A binder for this site on a toxin-activating lysine-acyltransferase from Methylobacterium had to satisfy two kinds of chemistry at once. An exposed strand edge offered backbone groups for hydrogen bonding, while the neighbouring helix and strands presented largely nonpolar side chains bordered by charged ones. The binder was a nanobody, numbered here sequentially along its chain. All structures and binding effects are model predictions, and experiments might show something different.

Target sequence: MIETMADAAISSDLKLVQLPDANTAVGLAVRFMSGRTAYAELPFGSWSSAICNQVGRGHYAFVTDNTDKVVGYAGWAMTPEAKAEAWADQGVELSDAECREGDCLIMNTWIADTPAVHRFLVDAVRAGARDKKTIYFRRVYDDGRRRVVRIAVNEFVTGHLERNVEAALSAATQDAPLYNH

Starting nanobody: EVQLVESGGGLVQPGGSLRLSCAASGFFGLINVIAWFRQAPGKEREGVSGINTGDGSTYYADSVKGRFTISSDNAKNTVYLQMNSLRPEDTAVYYCARALVLSNNFLIIEDYGYWGKGTLVTVSS

At the outset, binder L100 and L102 in CDR3 formed backbone-to-backbone hydrogen bonds with target Q18 and L16, and binder V101 lay against target K15 and V17. In CDR1, F28 contacted target W76, M78, L105 and K132; L30 contacted target W76, A124 and V125; and I31 rested on target L16, V17 and Q18. Each variant was made from, and compared with, the best design so far, called the parent sequence. All swaps were in the binder.

## Variant 1

G54N was predicted to strengthen binding. Glycine at this CDR2 position had only grazed target A127 and R130, whereas asparagine packed against target A127 and G128, and binder F27 gained a contact with target G58. A modest side chain probably filled space beside these small helix residues that glycine had left empty. The swap entered the parent sequence.

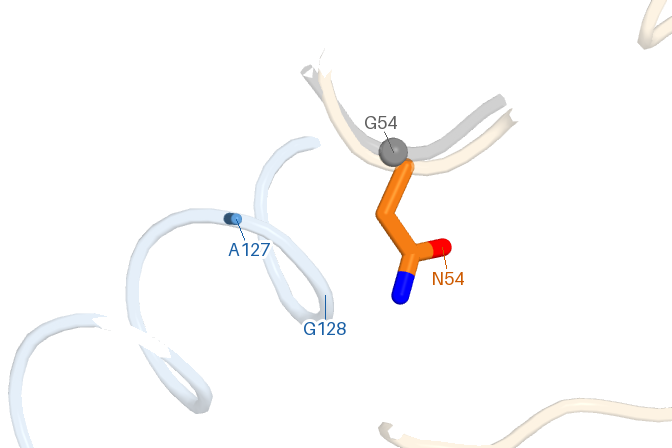
G54N beside target A127 and G128, with the old residue in gray, the new one in orange and target residues in blue. Here and below, any dashes link polar atoms that lie close in one sampled model; only those that persist from model to model count as bonds in the text.

## Variant 2

N104E underperformed in silico. The CDR3 asparagine had no consistent contact, and glutamate merely brushed target S12. Adding a charge without a partner may have been unfavorable, although the contacts did not establish a cause. N104 was retained.

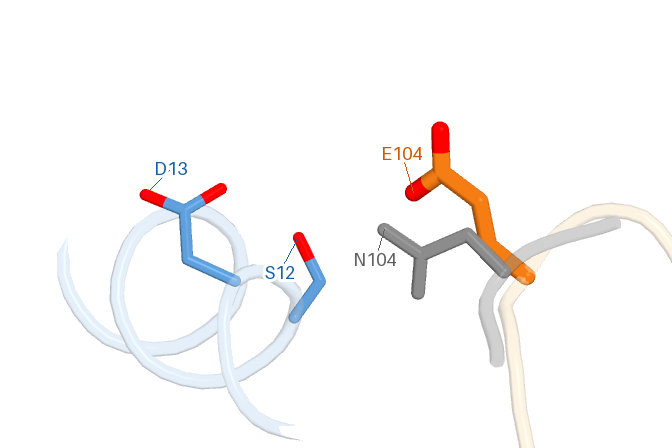
N104E near target S12 and D13.

## Variant 3

F27L+F28L+I31V was predicted to be severely damaging. In the parent sequence, F27 touched target G58, F28 lay against target M78, G128 and K132, and I31 covered target L16 through Q18. The variant could not be placed reliably on the target and was discarded. All three swaps shrank CDR1 side chains, so lost nonpolar surface was a plausible cause, but their individual effects were unresolved.

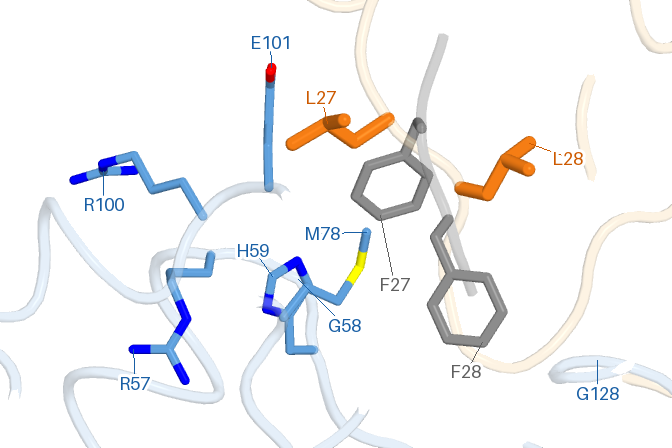
F27L and F28L, with the variant overlaid on the earlier pose, near target G58, M78 and G128.

## Variant 4

F28M+L100T+V101W was predicted to weaken binding greatly. It removed the CDR1 ring that contacted target M78, shortened the leucine lying on target Q18 and P20, and put a bulky indole where valine had met target K15 and V17. No dependable binding mode emerged. Disturbed pairing with the target strand may have contributed, though no swap was tested alone, and none was kept.

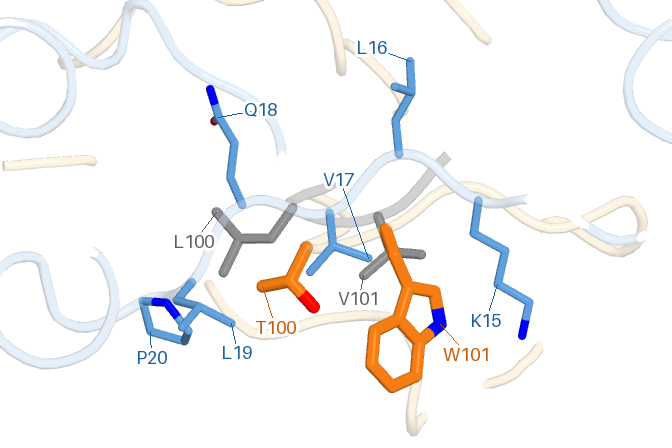
L100T and V101W along target K15 through P20.

## Variant 5

F27W+F28Y+T53I outperformed the parent sequence in silico. W27 kept the packing on target G58 and added a hydrogen bond to its backbone, something an indole NH can provide and a phenyl ring cannot. Y28 only skimmed target M78, giving up the broader contacts of F28. In CDR2, T53 had lacked a stable contact, but the backbones of both I53 and N54 now hydrogen-bonded to target R130. The new polar contacts may have outweighed the lost packing, though no single swap could be credited. All three were carried forward.

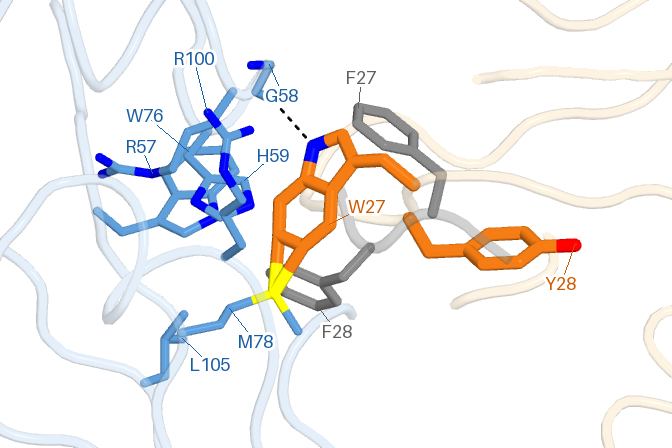
F27W and F28Y among target residues including G58, W76 and M78.

## Variant 6

S103G was predicted to be advantageous, although it reduced a contact: serine had packed against target K15, which glycine hardly reached. Glycine may have let CDR3 adopt a more favorable backbone shape. In this model, binder N104 hydrogen-bonded to the backbone of target S12. Binder W27 now lay against target M78, G128 and K132 and hydrogen-bonded to the G128 backbone, occupying the patch once held by F28. This variant became the parent sequence.

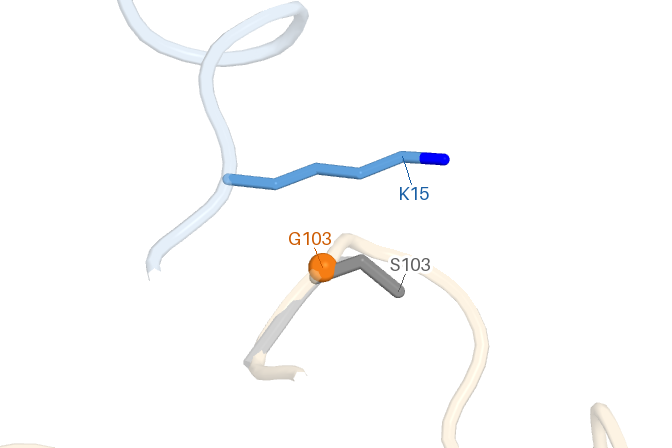
S103G next to target K15.

## Variant 7

W27F+N54G+I109P underperformed in silico. F27 held none of tryptophan's contacts with target M78, G128 and K132. G54 lost asparagine's packing on target A127 and G128 and the hydrogen bond to target R130. Position 109 in CDR3 made no lasting contact as either residue. The two reversions offered the likeliest explanation, consistent with variant 1, but an effect of proline on the loop could not be excluded. The parent sequence stood.

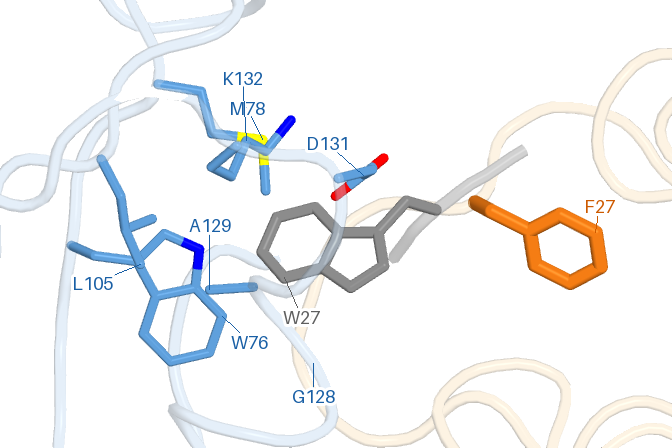
W27F near target M78, G128 and K132.

## Variant 8

G29T+V101I+L102V was predicted to weaken binding. In CDR1, T29 packed on target W76 and G128, which glycine had only grazed, and hydrogen-bonded to W76. Binder Y28 and N104 also gained packing on target G58 and S12, respectively. I101 preserved valine's contacts, while V102 kept the backbone hydrogen bond to target L16 but no longer packed against it. That loss, or the removal of a flexible glycine, may have outweighed the gains. The swaps were dropped.

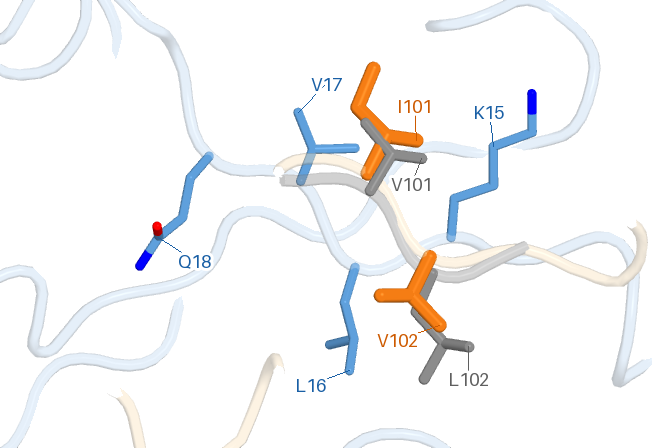
V101I and L102V along target K15 through Q18.

## Variant 9

L102I was predicted to be damaging. As with valine, the backbone hydrogen bond to target L16 survived while the packing disappeared. Since isoleucine and leucine are isomers, this single swap pointed to shape: branching at the beta carbon apparently kept the side chain from fitting against target L16. Leucine stayed.

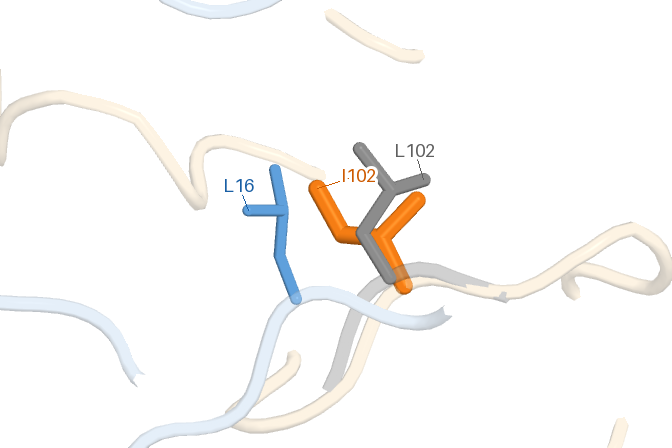
L102I beside target L16.

## Variant 10

G103D underperformed by a wide margin in silico. Aspartate packed against target K15 and formed a salt bridge with it, where glycine had scarcely touched, so the contacts did not explain the result. Both serine and aspartate fared worse than glycine despite closer contact with this lysine, suggesting that backbone freedom mattered more here. An exposed salt bridge may also repay little of its desolvation cost. G103 was kept.

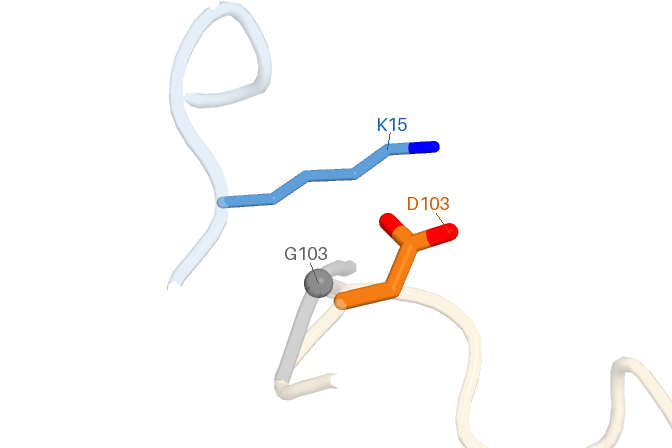
G103D next to target K15.

## Variant 11

For L30I+L100F+N104D, binding was predicted to weaken sharply. The swaps reshaped the leucine on target W76, A124 and V125, enlarged the one on target Q18 and P20, and charged the residue bonded to the target S12 backbone. With no credible bound arrangement, the cause could not be assigned, though both nonpolar contacts may have depended on leucine's shape. The variant was set aside.

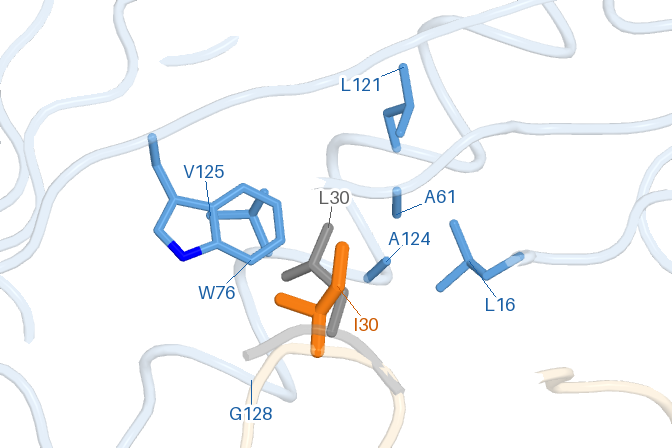
L30I among target W76, L121, A124 and V125.

## Variant 12

N104G underperformed the parent sequence in silico. The hydrogen bond to the target S12 backbone was lost, leaving only a glancing contact with target K15. Asparagine's neutral amide, which can donate to a backbone carbonyl, thus appeared useful, and the benefit of glycine at 103 did not extend to its neighbour. N104 remained.

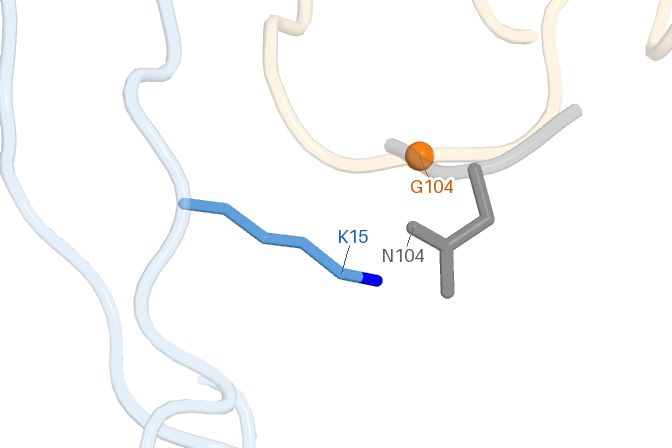
N104G near target K15, with the old binder overlaid on the new pose.

## Variant 13

L30Y+I31L+D55Y was predicted to be highly damaging. L30 had rested on target W76, A124 and V125 and I31 on target L16 through Q18, while D55 in CDR2 had only brushed target A127 and R130. The variant's position on the target was uncertain. Crowding by tyrosine at 30 or altered branching at 31 could have spoiled the fit, but a role for Y55 was also possible. None was adopted.

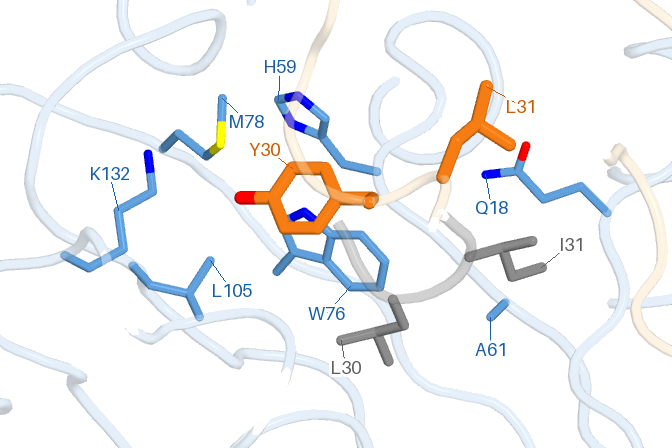
L30Y and I31L, with the variant overlaid on the earlier pose, near target Q18, A61 and W76.

## Variant 14

W27Q+V101M+L102E was predicted to weaken binding substantially. It removed the indole from target M78, G128 and K132, lengthened the side chain over target K15 and V17, and replaced the leucine on target L16 with a carboxylate. No trustworthy complex was obtained. Putting polar groups at two packing positions probably contributed, although the swaps were not separated. The parent sequence was unchanged.

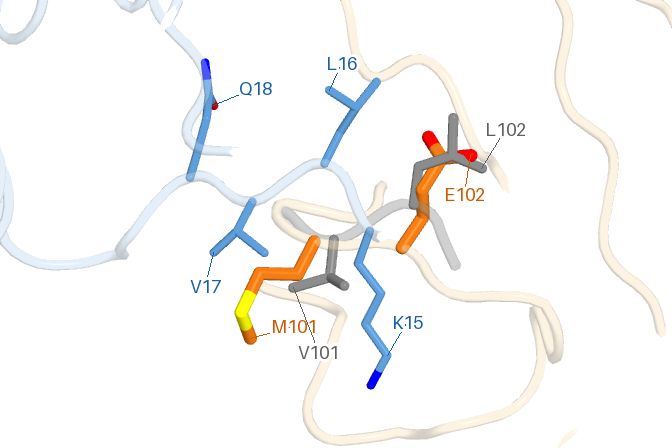
V101M and L102E, with the variant overlaid on the earlier pose, along target K15 through Q18.

## Variant 15

L100I underperformed in silico. Isoleucine maintained the backbone hydrogen bond with target Q18 and the contact with target P20, but lost leucine's packing on Q18. As at 102, beta branching seemed to preserve strand pairing at the expense of side-chain fit. L100 was retained.

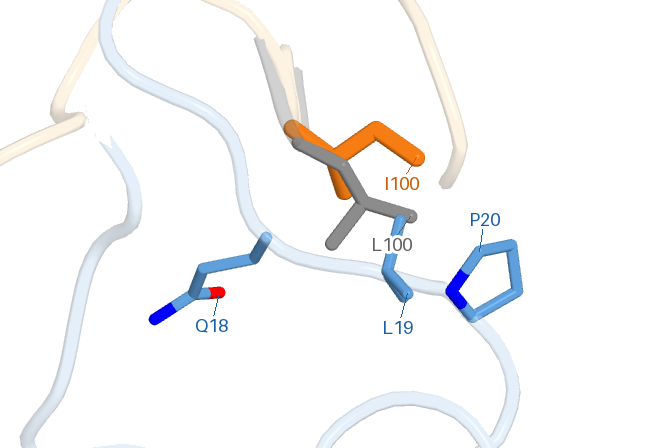
L100I beside target Q18, L19 and P20.

## Final design and site preferences

The best design was variant 6, carrying F27W+F28Y+T53I+G54N+S103G. It far outperformed the starting nanobody in silico, and its interface was predicted with confidence.

Final nanobody: EVQLVESGGGLVQPGGSLRLSCAASGWYGLINVIAWFRQAPGKEREGVSGININDGSTYYADSVKGRFTISSDNAKNTVYLQMNSLRPEDTAVYYCARALVLGNNFLIIEDYGYWGKGTLVTVSS

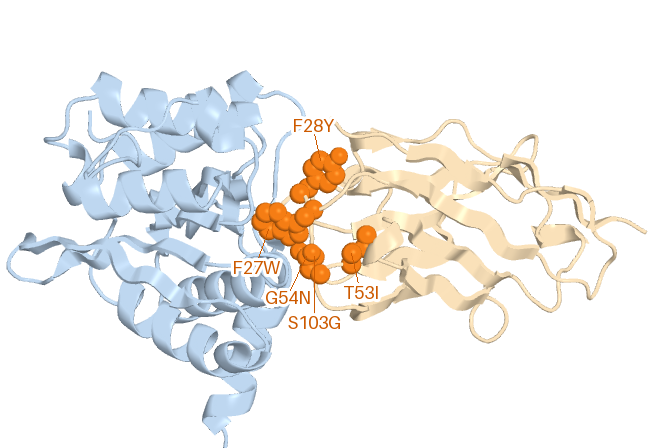
The final complex, with the target in pale blue, the binder in pale orange and side chains that differ from the start as orange spheres.

The predictions favored a CDR3 that paired its backbone with target L16 and Q18, using leucines at 100 and 102 around a compact nonpolar residue at 101. They preferred glycine at 103, followed by asparagine at 104 to reach the target S12 backbone. In CDR2, asparagine at 54 suited target A127 and G128 while its backbone bonded to target R130. In CDR1, the favored arrangement had tryptophan at 27 against target M78, G128 and K132, with L30 on target W76, A124 and V125 and I31 on the target strand, although these CDR1 positions were only changed in combinations.

The predictions disfavored beta-branched replacements for either CDR3 leucine, acidic residues at 103 or 104, and simultaneous changes to several core packing residues. Added contacts, even a salt bridge to target K15, did not by themselves improve predicted binding.